A tryptophan, the site's only aromatic residue, lies among largely polar and charged helical side chains on this WXG100 family type VII secretion target from Brachybacterium endophyticum.

Target sequence: MDVEQVQQIAKQLSDAAEDITTIEKDLTSGLRDVDWEGPDADDFRGTWESDVVPALQQIMKAVEALGSSAAKNASEQAAVSSH

Starting antibody Fv: VH: QVQLQESGPGLVAPSQSLSITCTVSGFSLTSYAVNWVRQPPGKGLEWLGMITPHGKINYNSALKSRLSISKDNSKSQVFLKMNSLHTDDTARYYCARQLLIILDYWGQGTTVTVSS VL: DIVLTQSPASLSASVGETVTITCRASGNIFIYLAWYQQKQGKSPQLLVYYTDLLADGVPSRFSGSGSGTQYSLKINSLQPDDFGSYYCQHMLNDSTFGGGTKLEIK

Folding the sequences together gives this model.
Amino acid sequence: MDVEQVQQIAKQLSDAAEDITTIEKDLTSGLRDVDWEGPDADDFRGTWESDVVPALQQIMKAVEALGSSAAKNASEQAAVSSH
Amino acid sequence: QVQLQESGPGLVAPSQSLSITCTVSGFSLTSYAVNWVRQPPGKGLEWLGMITPHGKINYNSALKSRLSISKDNSKSQVFLKMNSLHTDDTARYYCARQLLIILDYWGQGTTVTVSS
Amino acid sequence: DIVLTQSPASLSASVGETVTITCRASGNIFIYLAWYQQKQGKSPQLLVYYTDLLADGVPSRFSGSGSGTQYSLKINSLQPDDFGSYYCQHMLNDSTFGGGTKLEIK
């Protein structure tokens, strides 16, 4: 195992999860703030929250979990190699 | 105006069931999720669960075996049922509207006392 | 399941002081953290969402910050209306509230 390359991949995965989180925050808060009222606006916001937000949260959690797993594996391998 | 109002039994005996109705106005249950939250006297807030516009329900995992949430979109009502009551279930029960992952409007709450 | 731990549990402060309340999550909640204020006898009200966005009508002396598992609410220049209880909440598929922080006048 190339520990340094795996540590870099782990950081890239963590950074990707943060990027997705930021996109979701910007879009959802923008949708909350836009001057658009009525049944169509309510339905759009409801669908966004029921379908889009959970899907993005599942992806963010999966990407973060992969990054954490990679970081842990690299750390354990580094400890073994140093002794 | 967006409003939520809880209506419940007030006093209930242990081992019985609790039923609370949340009546909403100013928005449609087909567009907004509704959450249930309780607060025991002098204590903090406890999330109980929520029902989505499409009828999906999420429960607090610690209470899931005793909780049932449902709604009637045409009557603008959301229902909370809790079975096998304990005195620890004494609390003020709130319903709250969810808009884009926040609880922006809350009812005034209804107090339920579980006492023998 | 995510657990939110607020600290301090209670806090005494004077008008004009600045206070900070913290919320620690047992796992990464990414930024899905809101703060609610509850005055005695009243329903909770939203102050901050997505960690650092102020709800409509909330004064700019309130600010939120944090990432990952560590989050804070800061209240600059306390006013009489700010005394009450504060709760953090996450909403990441399910939801949990923190145990609360009671802010009392000194």
């Amino acid at each position: 195992m190339d520990v340094e390359q795996v540590q870099q991949i782990a950081k890239q995965l963590s950074d990707a999860a943060e990027d997705i989180t930021t996109i979701e925050k910007d879009l959802t808060s923008g949708l909350r703030d836009v001057d658009w009222e009525g049944p169509d606006a309510d339905d759009f916001r409801g669908t966004w929250e029921s379908d889009v937000v959970p899907a993005l949260q599942q992806i963010m959690k999966a990407v973060e979990a992969l990054g954490s797993s990679a970081a842990k594996n690299a750390s354990e391998q580094a400890a073994v190699s140093s002794h | 105006q967006v409003q939520l109002q809880e209506s419940g039994p007030g006093l209930v005996a242990p081992s019985q069931s609790l039923s609370i109705t949340c009546t909403v106005s100013g928005f449609s249950l087909t567009s907004y999720a509704v959450n249930w939250v309780r607060q025991p006297p002098g204590k903090g807030l406890e999330w109980l669960g929520m029902i989505t516009p499409h009828g999906k329900i999420n429960y607090n995992s610690a209470l899931k075996s005793r909780l049932s949430i449902s709604k009637d979109n045409s009557k603008s009502q959301v229902f909370l049922k809790m079975n096998s009551l304990h005195t620890d279930d004494t609390a003020r029960y709130y319903c709250a509207r969810q808009l884009l992952i926040i609880l922006d409007y809350w009812g005034q709450g209804t107090t339920v006392t579980v006492s023998s | 399941d995510i657990v939110l731990t607020q600290s301090p549990a209670s806090l005494s402060a004077s008008v004009g002081e600045t206070v900070t309340i913290t919320c620690r999550a047992s796992g990464n909640i990414f930024i899905y953290l809101a703060w609610y204020q509850q005055k005695q006898g009243k329903s909770p009200q939203l102050l901050v969402y997505y960690t650092d966005l102020l709800a409509d009508g909330v004064p700019s002396r309130f600010s939120g910050s944090g990432s990952g598992t560590q989050y804070s609410l800061k209240i600059n220049s306390l006013q009489p209306d700010d005394f009450g209880s504060y709760y953090c909440q996450h909403m990441l598929n399910d939801s949990t509230f923190g145990g609360g922080t009671k802010l009392e006048i000194k």

Numbering runs sequentially along each chain, and residues given without a heavy-chain or light-chain label are the target's. All structures and outcomes are computed, not measured, with each substitution judged by how a prediction model scores the interface.

What does light-chain Y50N do to the starting design?

It is predicted to bind far worse. The CDR-L2 tyrosine hydrogen-bonds to Glu24 and Thr28 and lies against both and Lys25. Asparagine is probably too short to do the same, though the mutant cannot be placed reliably.

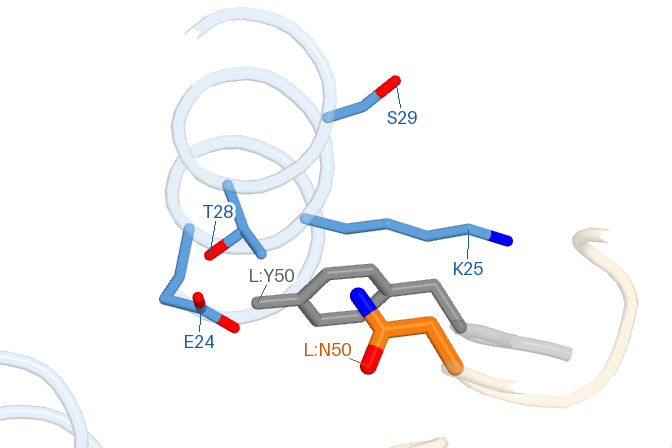
Light-chain Y50N near Glu24, Lys25 and Thr28, with the old side chain gray, the new one orange and target residues blue. Dashes in these pictures mark polar contacts in a single prediction; a bond that most other predictions lack is treated as absent in the text.

How does light-chain Y32A fare?

It is far inferior by the score. This CDR-L1 tyrosine touches Thr21, Gln57 and Met60 and hydrogen-bonds to Glu24. Alanine offers neither ring nor hydroxyl, and no dependable pose emerges.

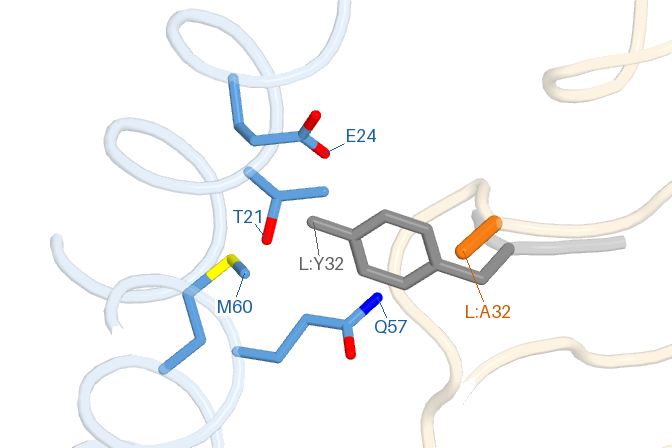
Light-chain Y32A, overlaid on the earlier pose, near Thr21, Glu24, Gln57 and Met60.

What about heavy-chain S31T/L100M?

The pair is predicted to diminish binding. In CDR-H3, methionine keeps Thr28 but trades leucine's contacts with Leu31, Arg32 and Arg45 for packing against Glu49 and Val53. In CDR-H1, threonine meets Gly46 instead of Asp42 and Asp43. Either shift could be responsible.

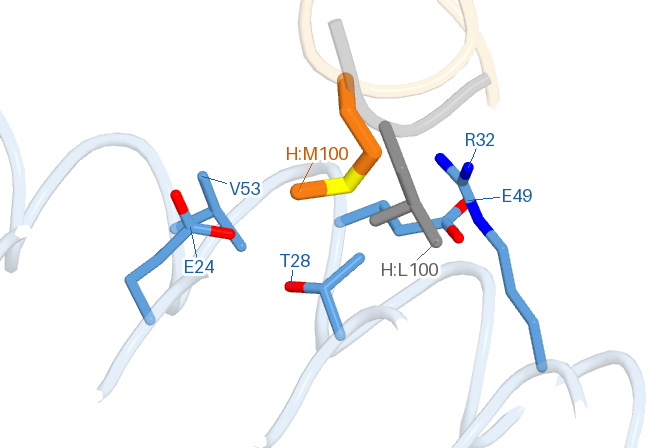
Heavy-chain L100M, with the old binder overlaid on the new pose, near Thr28, Glu49 and Val53.

What follows from heavy-chain S31D/L99F/L100F/I102V?

Predicted binding falls sharply, and the pose is uncertain. Aspartate may be repelled by Asp42 and Asp43, while the phenylalanines may crowd the space beside Arg45 and valine may fall short of Arg32.

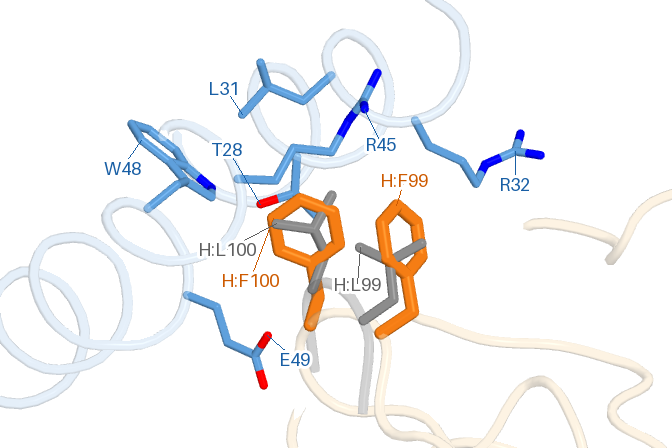
Heavy-chain L99F/L100F near Leu31, Arg32 and Arg45.

How does heavy-chain S31R/Y32L do with light-chain Y50P/L92S?

This mutant is predicted to bind much worse and has no trustworthy pose. Arginine might suit the acidic Asp42 and Asp43, but the tyrosines that hydrogen-bond to Asp42, Glu24 and Thr28 disappear at the same time.

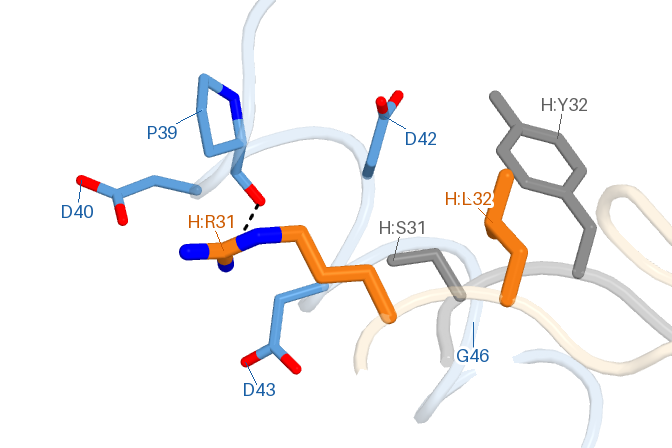
Heavy-chain S31R/Y32L near Asp42 and Asp43.

What happens with light-chain F30L?

It is predicted to be very harmful. The CDR-L1 phenylalanine rests on Met60, Lys61 and Glu64, whereas leucine only grazes Thr21 and Met60. A broad ring seems to cover this surface better than a smaller, branched side chain.

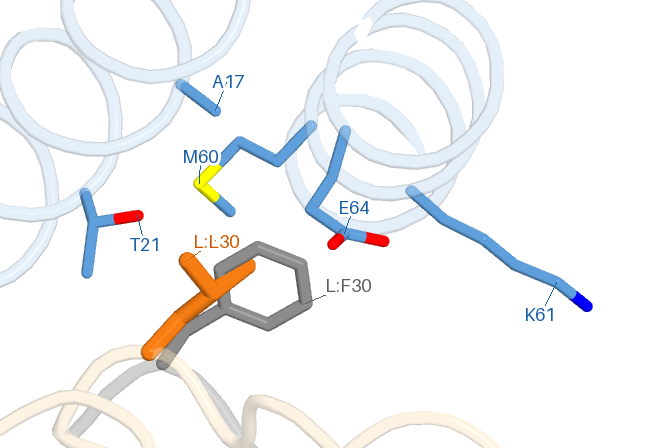
Light-chain F30L near Thr21, Met60, Lys61 and Glu64.

And heavy-chain Q98D/L100P/I101N with light-chain I31A?

The set is predicted to be roughly neutral and is not kept. Asparagine gains a hydrogen bond to Gln57, and proline sits against Thr28, Glu49 and Val53. However, aspartate puts like charge beside Glu49, and alanine gives up Thr21 and Lys25. Gains and losses may cancel.

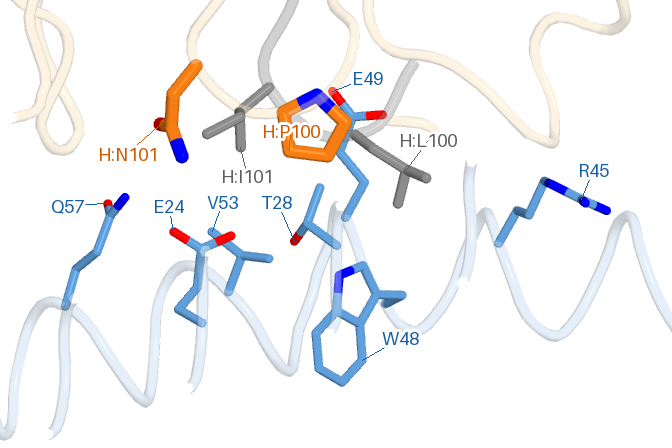
Heavy-chain L100P/I101N near Thr28, Glu49, Val53 and Gln57.

Where does light-chain Y49T/Y50R lead?

It is far inferior by the score, with no settled pose. The framework tyrosine against Arg32 and the CDR-L2 tyrosine both go. The new arginine could pair with Glu24, but might also be repelled by Lys25.

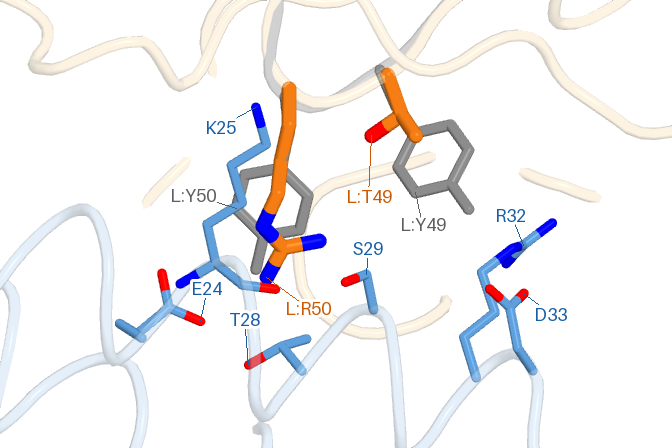
Light-chain Y49T/Y50R, overlaid on the earlier pose, near Glu24, Lys25 and Arg32.

What is the effect of light-chain Y32L?

It is predicted to bind worse. Leucine keeps Thr21 but loses Gln57, Met60 and the hydrogen bond to Glu24. The cost is smaller than with alanine, suggesting that bulk supplies part of what tyrosine offers.

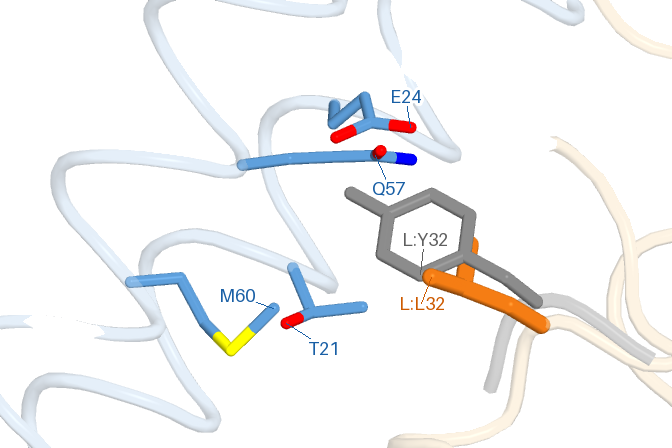
Light-chain Y32L near Thr21, Glu24, Gln57 and Met60.

How about heavy-chain L99H?

It is predicted to boost binding, and the mutant becomes the working design. This CDR-H3 position exchanges packing against Arg45 for a backbone hydrogen bond with Arg32. Heavy-chain Thr52 and Pro53 gain contacts with Ser50 and Gly46, while heavy-chain Tyr32 loses its hold on Asp42. The benefit may come from the loops resettling.

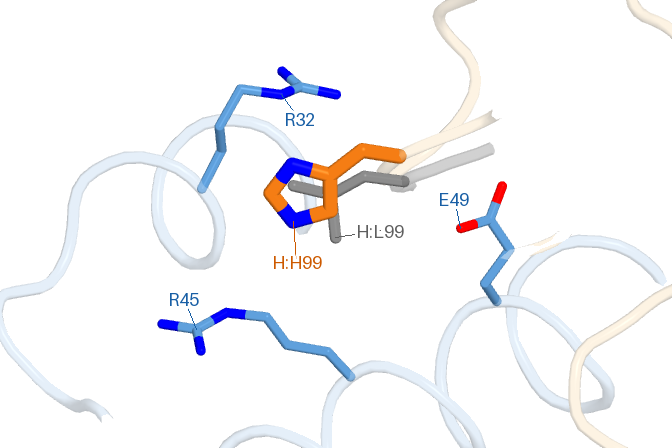
Heavy-chain L99H near Arg32, Arg45 and Glu49.

What does light-chain F30M/I31K/Y32I/L53E bring?

It is predicted to diminish binding greatly, leaving the pose unresolved. Both CDR-L1 rings against Met60 are removed, and lysine replaces an isoleucine beside Lys25. These changes may outweigh any attraction between the new glutamate and Lys25.

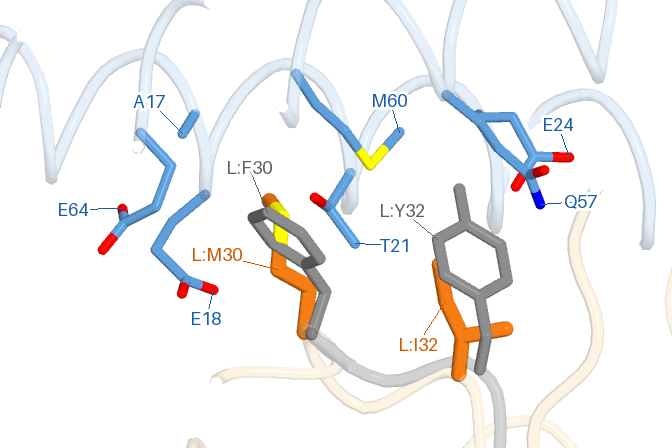
Light-chain F30M/Y32I, overlaid on the earlier pose, near Thr21, Glu24 and Met60.

What comes of heavy-chain P53F with light-chain Y32H?

The mutant is superior by the score, and both substitutions are carried forward. In CDR-H2, phenylalanine adds Thr47 to proline's contacts with Gly46 and Ser50. Histidine preserves the Glu24 hydrogen bond and Met60 contact that leucine lost, and light-chain Asn28 now bonds to Glu64. Neither substitution can be credited alone.

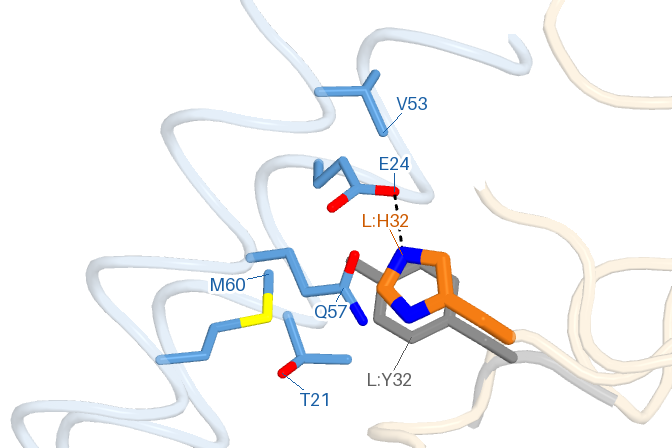
Light-chain Y32H near Glu24, Gln57 and Met60.

How does heavy-chain L100D fare with light-chain N28E?

The pair is predicted to be very harmful. Aspartate forms a salt bridge with Arg32 but leaves Leu31 and Arg45 and lies near the like-charged Glu49. Glutamate loses asparagine's hydrogen bond to Glu64, plausibly through repulsion.

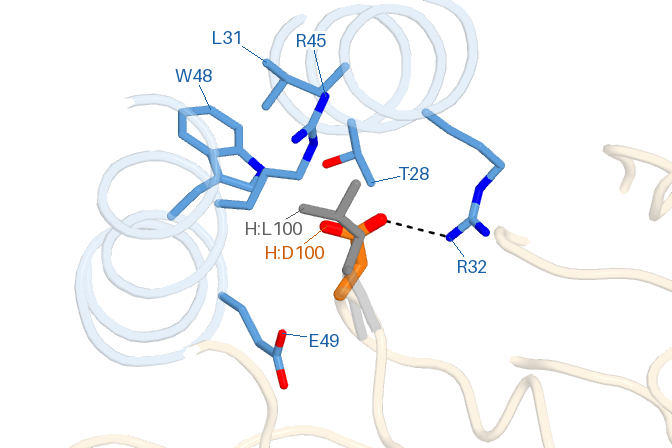
Heavy-chain L100D near Leu31, Arg32, Arg45 and Glu49.

What about light-chain N28Y/H32D?

It is predicted to bind far worse, in a different pose. Aspartate faces Glu24 with a like charge where histidine made a hydrogen bond. Tyrosine ends up against Arg45, and asparagine's bond to Glu64 is gone.

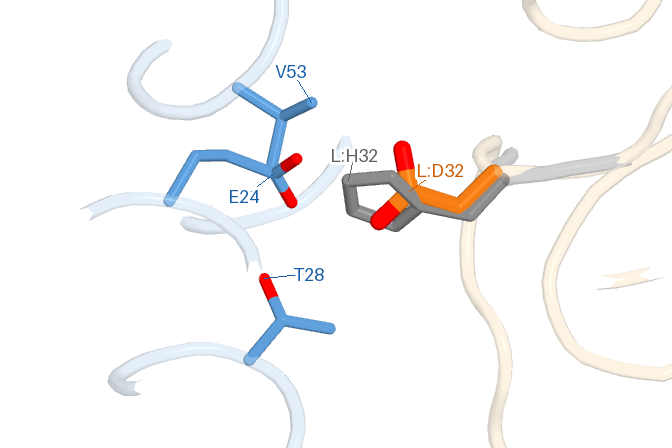
Light-chain H32D, with the old binder overlaid on the new pose, near Glu24, Thr28 and Val53.

And heavy-chain Y32R with light-chain Y50F/L53M/L92I?

By the score, this mutant is far inferior to the working design. Phenylalanine lacks the hydroxyl for bonding to Glu24 and Thr28, a plausible cost, but the accompanying substitutions and an unreliable pose leave the cause open.

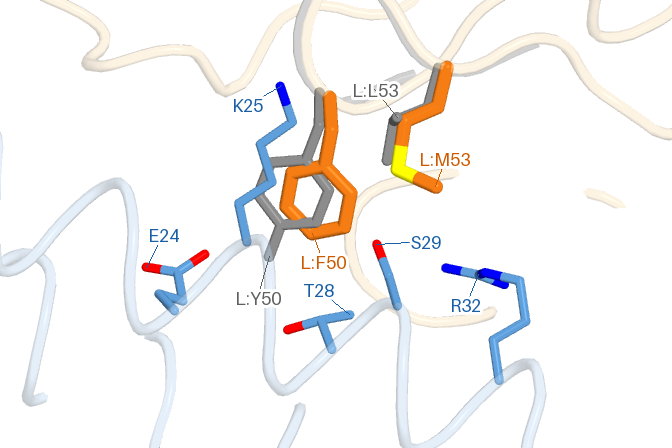
Light-chain Y50F/L53M, overlaid on the earlier pose, near Glu24, Lys25 and Thr28.

What happens with light-chain F30Y/H32L/L53P/L92Q?

Predicted binding drops steeply, and no convincing complex is modelled. Leucine cannot replace histidine's hydrogen bond to Glu24, and proline may distort CDR-L2 where it meets Lys25.

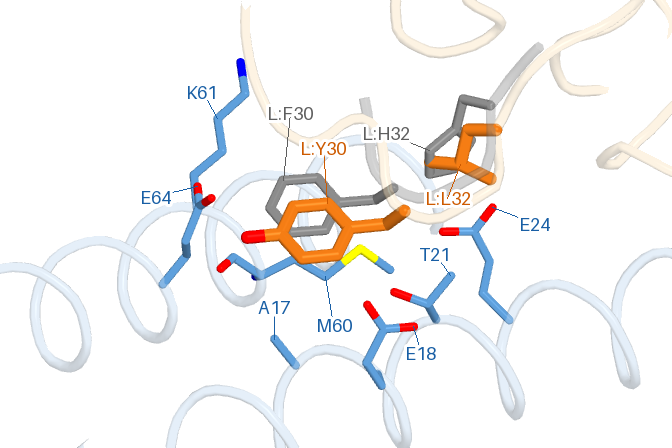
Light-chain F30Y/H32L, overlaid on the earlier pose, near Glu24, Met60 and Glu64.

What does heavy-chain T52W/Q98M do with light-chain L53D/L92S?

The combination is predicted to be helpful and joins the working design. Tryptophan spans Glu49 and Ser50, where threonine met only Ser50, and aspartate turns simple packing against Lys25 into a salt bridge. Methionine gives up a hydrogen bond to Glu49, and serine only brushes Gln57. The gains apparently outweigh these losses, though no substitution is isolated.

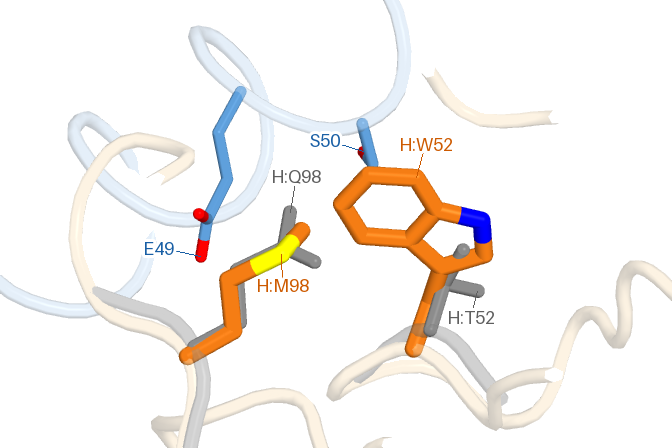
Heavy-chain T52W/Q98M near Glu49 and Ser50.

How does heavy-chain L100D fare alone?

It is predicted to bind worse and is not kept. The salt bridge to Arg32 forms again, but packing against Leu31 and Arg45 is lost and Glu49 remains close. One favorable charge pair seems not to repay those costs.

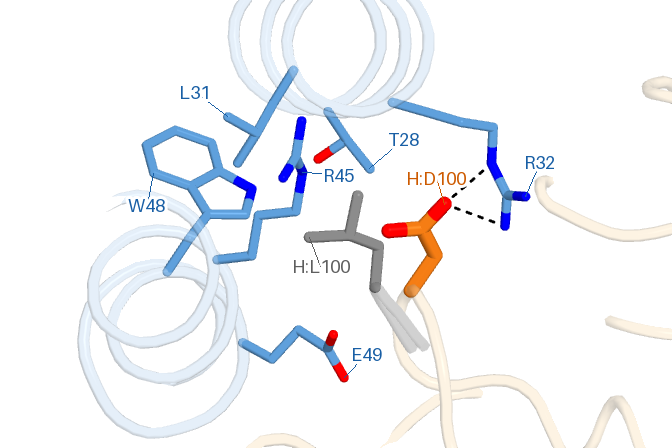
Heavy-chain L100D near Leu31, Arg32, Arg45 and Glu49.

The best design overall carries heavy-chain T52W/P53F/Q98M/L99H and light-chain Y32H/L53D/L92S. It is predicted to bind far better than the start, with a confidently modelled interface.

Final sequence: VH: QVQLQESGPGLVAPSQSLSITCTVSGFSLTSYAVNWVRQPPGKGLEWLGMIWFHGKINYNSALKSRLSISKDNSKSQVFLKMNSLHTDDTARYYCARMHLIILDYWGQGTTVTVSS VL: DIVLTQSPASLSASVGETVTITCRASGNIFIHLAWYQQKQGKSPQLLVYYTDDLADGVPSRFSGSGSGTQYSLKINSLQPDDFGSYYCQHMSNDSTFGGGTKLEIK

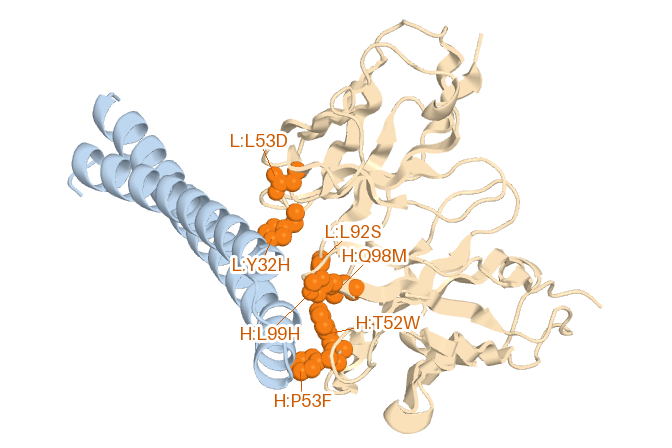
The final complex, with the target pale blue, the binder pale orange and side chains that differ from the start as orange spheres.

What does this target want from a binder?

The predictions favor rings in the light chain: phenylalanine at position 30 against Met60, Lys61 and Glu64, histidine or tyrosine at 32 to hydrogen-bond with Glu24, and tyrosine at 50 to reach Glu24 and Thr28. At heavy-chain position 100 they favor leucine against Leu31, Arg32 and Arg45, although proline is tolerated in one combination. Histidine is preferred to leucine at heavy-chain 99.

With support only from combined substitutions, they also favor large aromatics at heavy-chain 52 and 53 along the stretch from Gly46 to Ser50, aspartate at light-chain 53 facing Lys25, and asparagine at light-chain 28 facing Glu64. They argue against replacing the light-chain rings with nonaromatic side chains, and against placing acids beside Glu24, Glu49 or Glu64, even when a salt bridge is available nearby.